Designing a minibinder against a JAB domain-containing protein

The target is a JAB domain-containing protein from Pseudomonadota.

Target sequence: MVTISLPNDQRAQLRNCLRGAGRREIGGILMGEQVAPDHFRIVDFSVDETTGTAAHFVRSPDHHAQALDIFFRKTGSDFKRFNYLGEWHSHPSFPVRPSHEDVISMQSLVNGERDIDFSALLIVRLRCLFLLEAAAYMFIRNQACVHVELTM

Starting binder sequence: MSKLEKLLKIMERFLKRAIENGGKNVDIKGLKQAINFLIYLFSSSSSSPSPKYKPIVDVFLNFVERMVKEKK

Modelled complex:
């Protein structure tokens, strides 16, 4: 069973970003550490605050690519342990469940012609300016989406 | 600078860093995963994947794989 952990420092940074975004949907990519064969820890993320499309990183690929480049630089390019993990975005006024568009987008990513075998999706919501709600999902090539255990 | 040129520069940077830090111990599967996501990022910022550049990118990735496996 796959589990994902979201450490306190990452939760604090997410709350800050979400507080600044208010009612705007924001998101980015997740960068993770494989702590065990079935356990990933979120250790960094990028933020795209550009309004508009559901695919929050589509309008700023350079920004997210740069974030990934910086991450690999500081983790010594140890791709087995530290790598791209997935995507995140906020549902400021909606439950932390994937929309139909979210499911289609993530399925397209893992079932596309690129060899990306899996990708996580973290959906977050800030309640009452301080309460972080979060849920994590895993999309695996040729499999149905699964809700995974998120440890906070 | 064109979208393709930016993509190739970043891919080159990933490769150079991977070799410098890992040498013969570079995890090729993990590097390919990172590169494939990078390609996805730049492809999804346009309406569809850019099929004209797919063969070039694939050749680049195959070259990377061979070079890392043969590294001394």
């Amino acid at each position: 069973m796959v589990t994902i952990s979201l450490p306190n420092d990452q939760r604090a940074q997410l709350r800050n970003c979400l507080r600044g975004a208010g009612r705007r949907e924001i998101g980015g990519i997740l960068m993770g550490e494989q702590v065990a064969p079935d356990h990933f820890r979120i250790v960094d993320f990028s933020v795209d605050e550009t309004t508009g499309t559901a695919a929050h990183f589509v309008r700023s690929p350079d920004h997210h690519a740069q974030a990934l480049d910086i991450f690999f630089r500081k983790t010594g390019s140890d791709f087995k342990r530290f790598n791209y993990l997935g995507e995140w975005h906020s549902h400021p006024s909606f439950p932390v469940r994937p929309s139909h568009e979210d499911v289609i987008s993530m399925q397209s990513l893992v079932n596309g012609e690129r060899d990306i075998d899996f990708s996580a999706l973290l959906i977050v919501r800030l309640r009452c300016l301080f309460l972080l709600e979060a849920a994590a999902y895993m999309f695996i090539r040729n499999q149905a989406c699964v809700h995974v255990e998120l440890t906070m | 600078m064109s979208k393709l040129e930016k993509l190739l520069k970043i891919m080159e940077r990933f490769l150079k860093r991977a070799i410098e830090n890992g040498g013969k111990n570079v995890d090729i599967k993990g590097l390919k995963q990172a590169i494939n996501f990078l390609i996805y990022l730049f492809s999804s910022s346009s309406s569809s994947p850019s099929p004209k550049y797919k063969p070039i990118v694939d050749v680049f990735l195959n070259f990377v794989e061979r070079m890392v496996k043969e590294k001394k």

All structures and binding outcomes here are computed predictions, not measurements.

What happens if the starting binder takes on aromatic side chains through R13Y, N36W and K54W? The candidate comes out behind in the prediction. In the binder's first helix, Tyr13 lies against target Asp69 but cannot keep the arginine's salt bridge, and binder Arg17 loses its own bridge to that aspartate. Both tryptophans reach target Arg114, apparently without making up for the lost charge pairing.

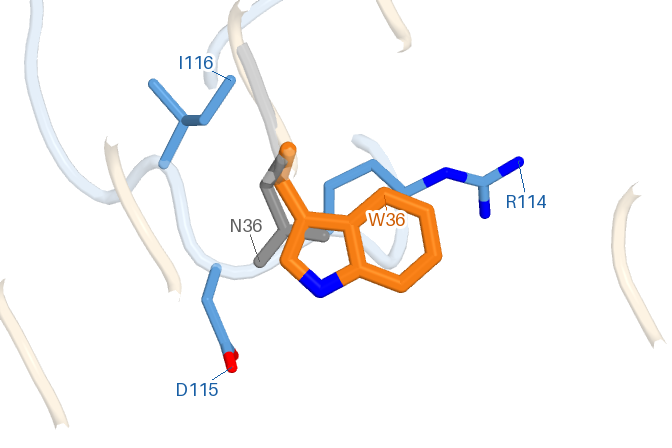
N36W, with the old side chain in gray, the new one in orange, and target Arg114, Asp115 and Ile116 in blue. The close-ups each come from a single predicted structure, whose polar contacts are dashed; some don't hold up in repeat predictions, and the text doesn't count them.

How does the starting design respond to I39G and K54Y? With a large predicted loss. Binder Ile39, in the second helix, rests against target Arg114, and binder Lys54, in the third, against target Glu113. The candidate cannot be placed reliably, but glycine may both remove packing and loosen the helix.

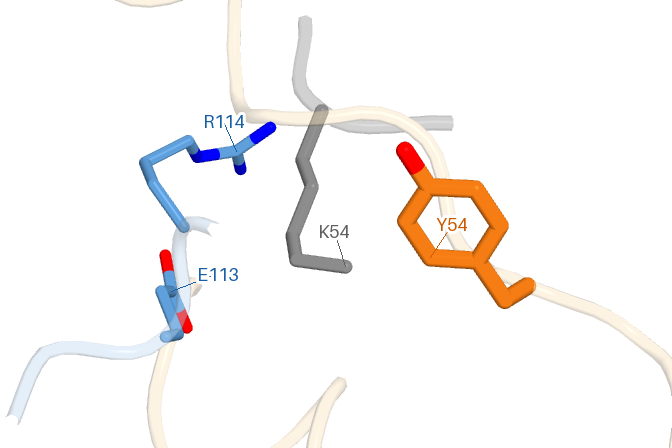
K54Y beside target Glu113 and Arg114, with the variant laid onto the earlier design's pose.

What about K6D, N36Q, P49A and D58A together? They are expected to reduce affinity. Binder Lys6 pairs with target Asp62, whereas aspartate there sets like charges side by side. D58A also removes a salt bridge to target Arg114. These changes plausibly outweigh binder Gln36's new contact with that arginine. Loop position 49 makes no lasting contact either way.

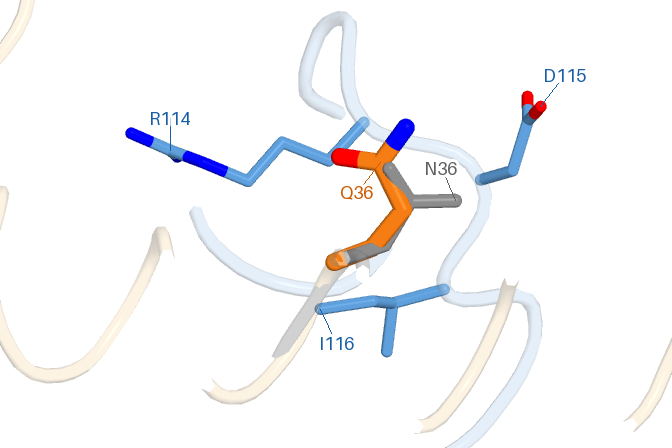
N36Q with target Arg114, Asp115 and Ile116.

What follows from reversing a charge with R17E, alongside K54R? This candidate is predicted to bind more weakly. Binder Arg17 pairs with target Asp69 while lying near the positive target Arg73, so glutamate could relieve one repulsion only to create another. The modelled placement is too uncertain to confirm this.

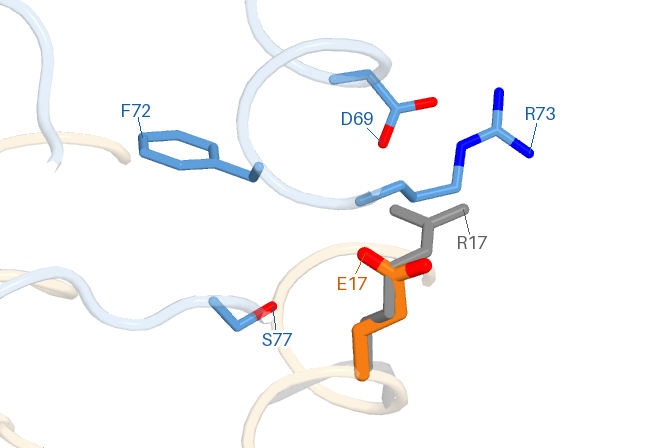
R17E among target Asp69, Phe72, Arg73 and Ser77.

Suppose the second helix receives A34I, L38R and L41I: what then? The complex is predicted to be greatly destabilized. The original residues cover a largely nonpolar surface, including target Phe72, Phe79, Ala65 and Phe57. No dependable arrangement emerges for the candidate. Crowding at binder position 34 or a buried charge at 38 could be responsible.

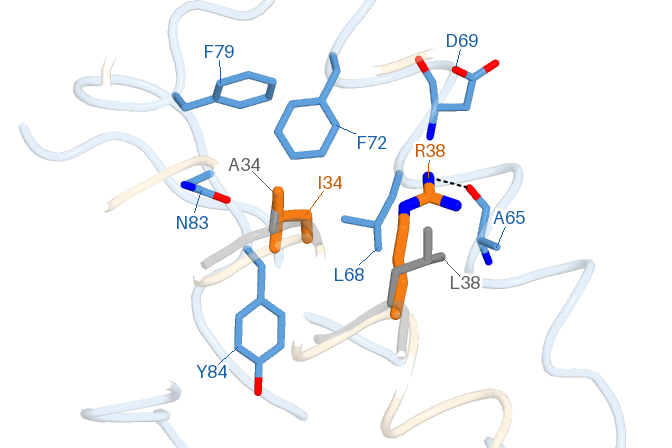
A34I and L38R near target Ala65, Leu68, Phe72 and Phe79.

Where do Q33R, S44Q and S48Y lead? To a predicted gain over the start. In the binder's second helix, Gln33 only grazes target Asn83, Tyr84 and Phe118. The longer arginine settles against them and hydrogen bonds to the backbone of Tyr84 and Phe118, a good use of its donor-rich tip. Binder Gln44 firms up a faint contact with target Val58, while Tyr48 in the binder's loop finds no regular partner. Arg33 looks like the main contributor, though it is not tested alone. All three edits carry forward into the best design so far.

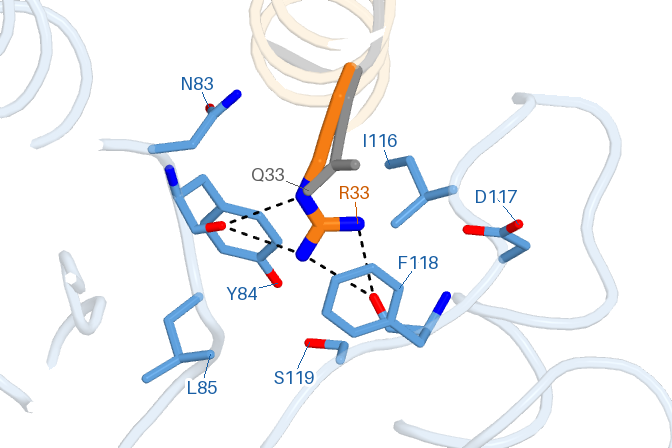
Q33R with target Asn83, Tyr84, Leu85 and Phe118.

How does that design fare with F14Q, N21Y, L31I and D58Y? It falls far behind in the prediction, with no trustworthy binding geometry. Binder Phe14 nestles against target Leu68, Asp69 and Phe72, and binder Leu31 against target Phe79. Replacing the ring with polar glutamine may strip away hydrophobic packing, although the other edits could share the blame.

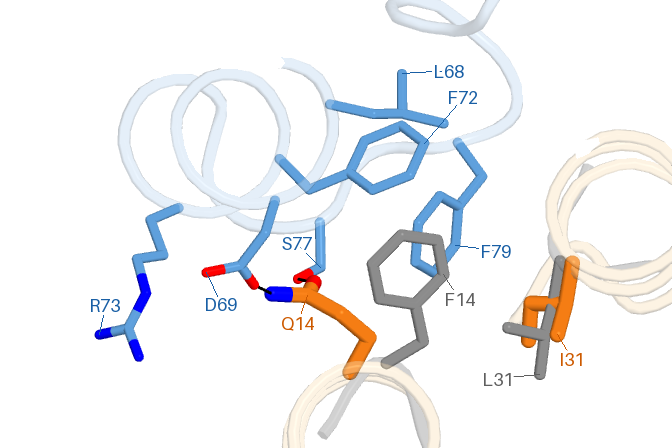
F14Q and L31I near target Leu68, Asp69, Phe72 and Phe79.

What do A34W and N36E do in the second helix? They bring a predicted loss. Binder Trp34 keeps alanine's contacts with target Phe72 and Phe79 and extends to target Leu68, Phe71 and Asn83. Binder Glu36 forms a salt bridge with target Arg114 but sits near the negative target Asp115. The added contacts do not explain the loss; repulsion, or the strain of fitting tryptophan, might.

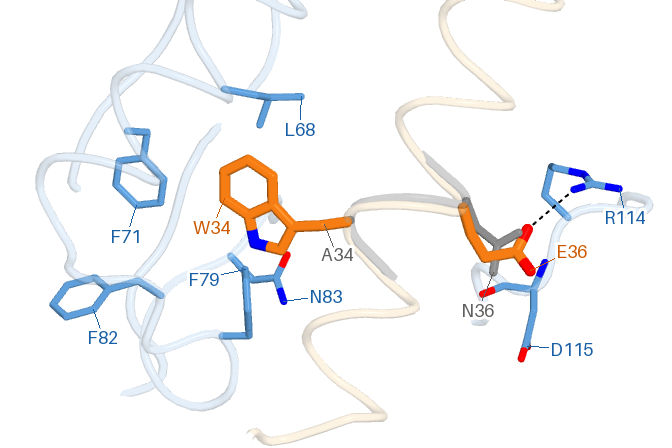
A34W and N36E with target Leu68, Phe71, Phe79, Asn83, Arg114 and Asp115.

And if the edits are N21R, Y40R, L41I and D58E? Binding is predicted to be much weaker. In the best design so far, Tyr40 leans on target Leu109, and binder Leu41 on target His64 and Ala65. A charged arginine may suit Leu109 poorly, but with several edits and an uncertain placement, the cause stays open.

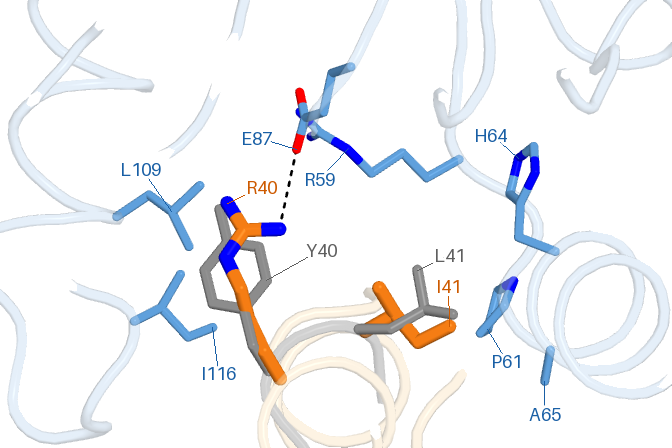
Y40R and L41I near target His64, Ala65, Glu87 and Leu109.

What if N21R is paired with F42Y instead? This candidate comes out ahead in the prediction. In the first helix, Asn21 simply touches target Gly76, whereas arginine hydrogen bonds to that backbone and forms a salt bridge with target Asp78. In the second, Tyr42 keeps the ring's packing against target Pro61 and Ala65 and adds a hydrogen bond to target Asp62. Both edits seem to supply donors to acidic parts of the surface, and both are kept.

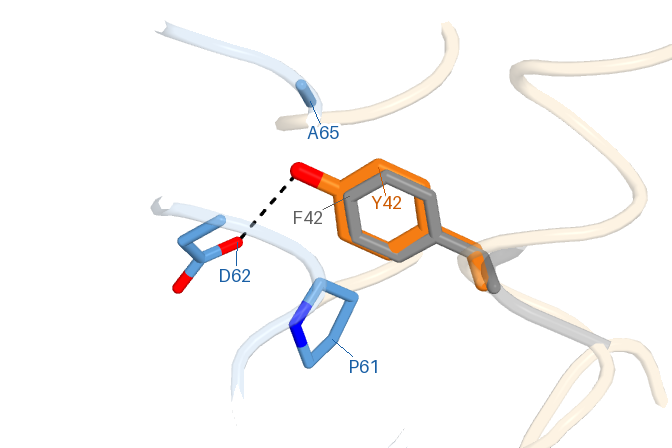
F42Y beside target Pro61, Asp62 and Ala65.

Building on that, what is the effect of K6R, F14Y, L31P and Q44L? They are predicted to destabilize the complex. Binder Arg6 loses lysine's salt bridge to target Asp62 despite keeping the charge. Binder Tyr14 hydrogen bonds to target Asp69, but binder Arg17's bridge to it disappears. Binder Pro31 still touches target Phe79, though proline may distort the second helix. Binder Leu44's added contact with target Phe57 apparently cannot compensate.

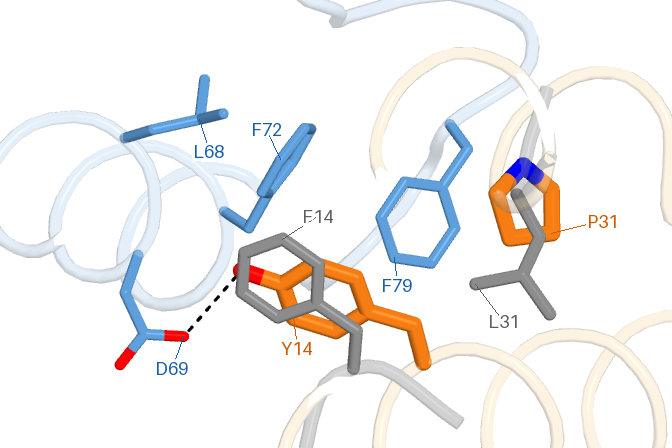
F14Y and L31P with target Leu68, Asp69, Phe72 and Phe79.

How do the larger side chains of I10F, F14W, L38F and S45Q perform? The result is a predicted loss. Binder Trp14 trades target Leu68 for Phe79, and binder Phe38 spreads onto target Leu68 and Phe72, while the other edited positions gain nothing. Binder Arg13 loses its salt bridge to target Asp69, suggesting that the bulk shifts the first helix.

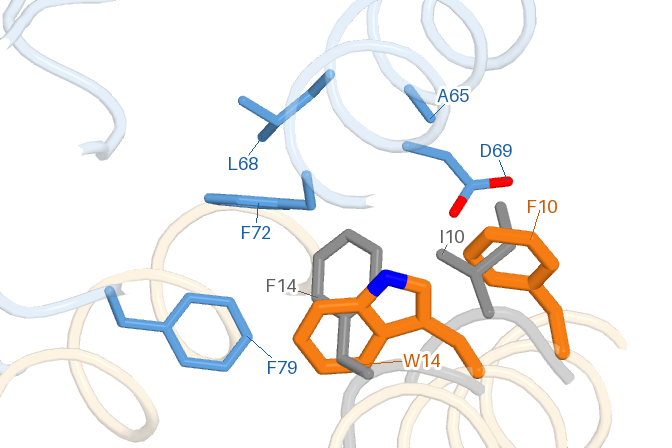
F14W and I10F near target Ala65, Leu68, Asp69, Phe72 and Phe79.

What comes of placing amides in the second helix with K32Q and Y40N? They are expected to reduce affinity sharply. Binder Lys32 pairs with target Asp115, and binder Tyr40 lies against target Phe57 and Leu109. The candidate's position on the target is unresolved, but losing both a charge and a broad ring is a plausible cause.

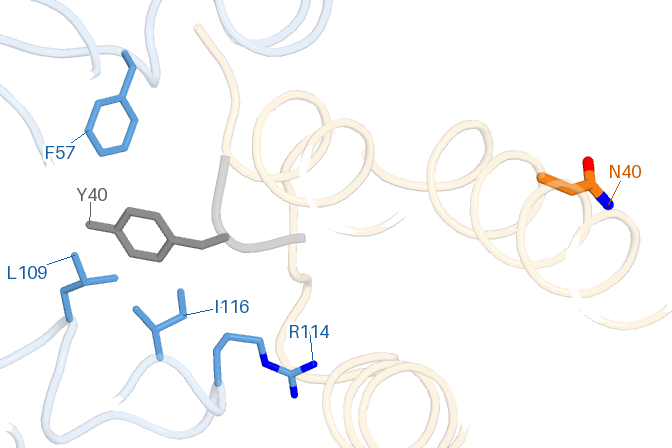
Y40N near target Phe57 and Leu109, with the variant laid onto the earlier design's pose.

What should we expect from R21K, R33M, A34L and K54R? The candidate lands far behind in the prediction and cannot be positioned with confidence. Methionine cannot reproduce binder Arg33's hydrogen bonds to the target backbone, and leucine may be too large for the space beside target Phe72 and Phe79. Lysine may also be an imperfect substitute beside target Gly76 and Asp78.

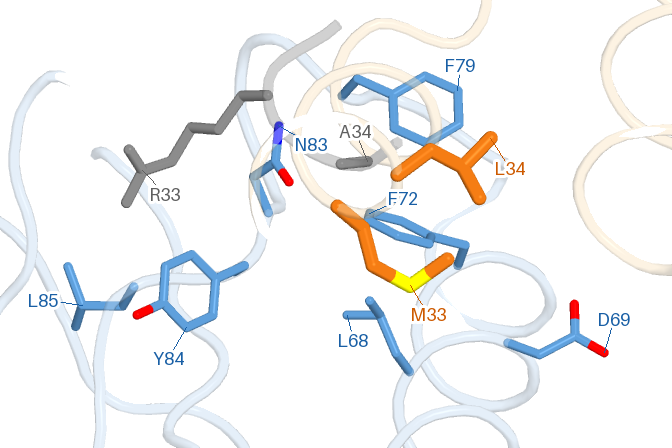
R33M and A34L near target Phe72, Phe79, Asn83 and Tyr84, with the variant laid onto the earlier design's pose.

What happens when two arginines are exchanged through R13Q and R33H? The design is predicted to bind more weakly. Binder Gln13 gives up the salt bridge to target Asp69. Binder His33 retains the packing and the backbone hydrogen bond to target Tyr84, but loses the bond to target Phe118, probably because histidine is shorter and has fewer donors.

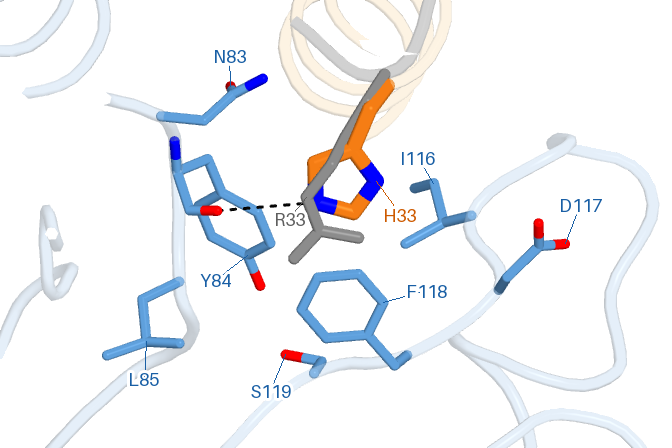
R33H with target Asn83, Tyr84, Leu85 and Phe118.

How about V26E, L41I, Y53E and V57L? Together they are expected to enhance affinity, and all four enter the best design so far. In the second helix, Glu26 reaches target Lys80, where valine had no lasting contact and a negative charge may be welcome. Binder Ile41 keeps target Ala65 and exchanges target Phe57 and His64 for Pro61. The third-helix edits make no consistent contact, so any contribution is presumably indirect. L41I also appeared in two heavy predicted losses, which shows how little a group's outcome says about one member.

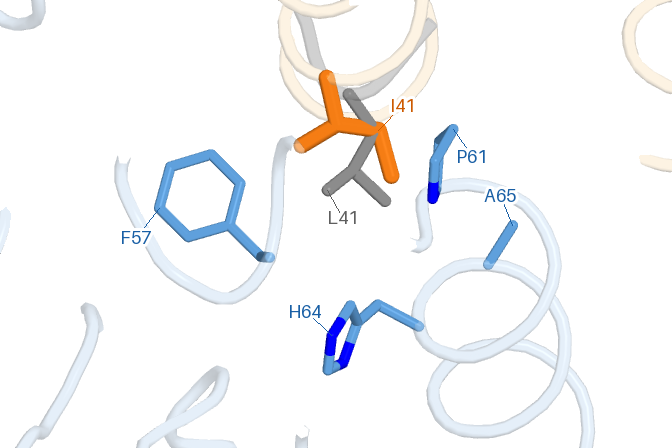
L41I among target Phe57, Pro61, His64 and Ala65.

From there, what do E26I and F37L bring? A large predicted loss. Binder Phe37, midway along the second helix, fits against target Ile29, Tyr84 and Ile116, and leucine holds none of these contacts. Binder Ile26 lets go of target Lys80, and the first helix loses touch with target Ser77. The ring may be an anchor, though its effect is not isolated.

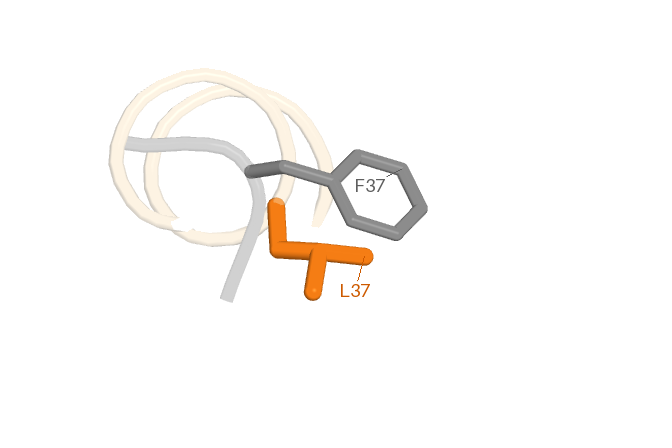
F37L, with the old binder laid onto the new pose and no target residue close enough to draw.

What is the effect of trimming side chains with K32A and N36G? The candidate comes out behind in the prediction. Binder Ala32 touches target Asp115, but binder Gly36 loses asparagine's hydrogen bond to that residue's backbone and only skims target Ile116. Glycine may also make the second helix less stable.

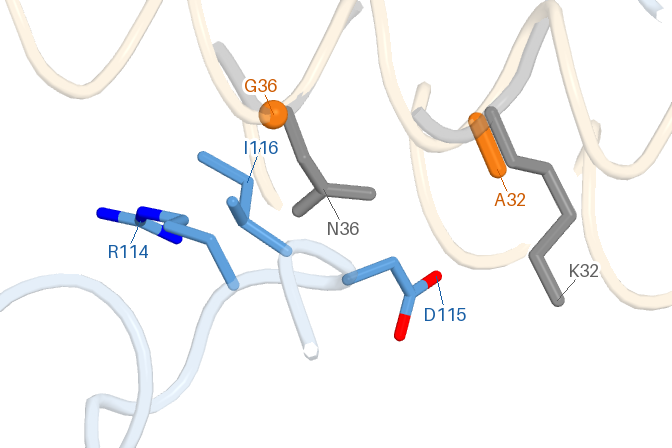
N36G and K32A beside target Arg114, Asp115 and Ile116.

The best design overall carries N21R, V26E, Q33R, L41I, F42Y, S44Q, S48Y, Y53E and V57L. It is predicted to bind far more tightly than the start, and its interface is modelled with confidence.

Final binder sequence: MSKLEKLLKIMERFLKRAIERGGKNEDIKGLKRAINFLIYIYSQSSSYPSPKEKPILDVFLNFVERMVKEKK

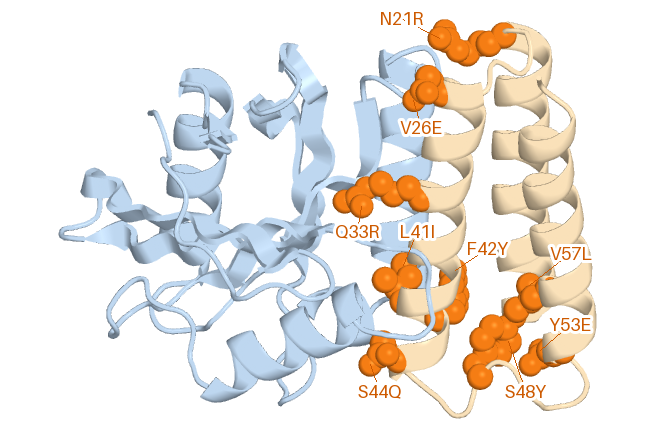
The final complex, with the target in pale blue, the binder in pale orange and side chains that differ from the start as orange spheres.

What, then, does this target want from a binder? The predictions favor a hydrophobic core supplied by the first two helices. The binder places Phe14 against target Leu68, Phe72 and Phe79, Phe37 against target Ile29, Tyr84 and Ile116, and Tyr40 against target Leu109. Among these rings, it keeps a small alanine at 34 and aliphatic side chains at 31, 38 and 41.

Around that core, the predictions favor polar side chains with specific partners. Binder Lys6 and Tyr42 engage target Asp62, binder Arg13 and Arg17 pair with target Asp69, and binder Arg21 pairs with target Asp78. Binder Arg33 and Asn36 hydrogen bond to the target's backbone.

Because the edits come in groups, the cautions are inferences. The predictions disfavor removing or reversing the positive charges that face the target's aspartates, replacing the core rings with smaller or polar side chains, and putting glycine or proline in the second helix. They also disfavor extra bulk at binder positions 14, 34 and 38, even when it adds contacts.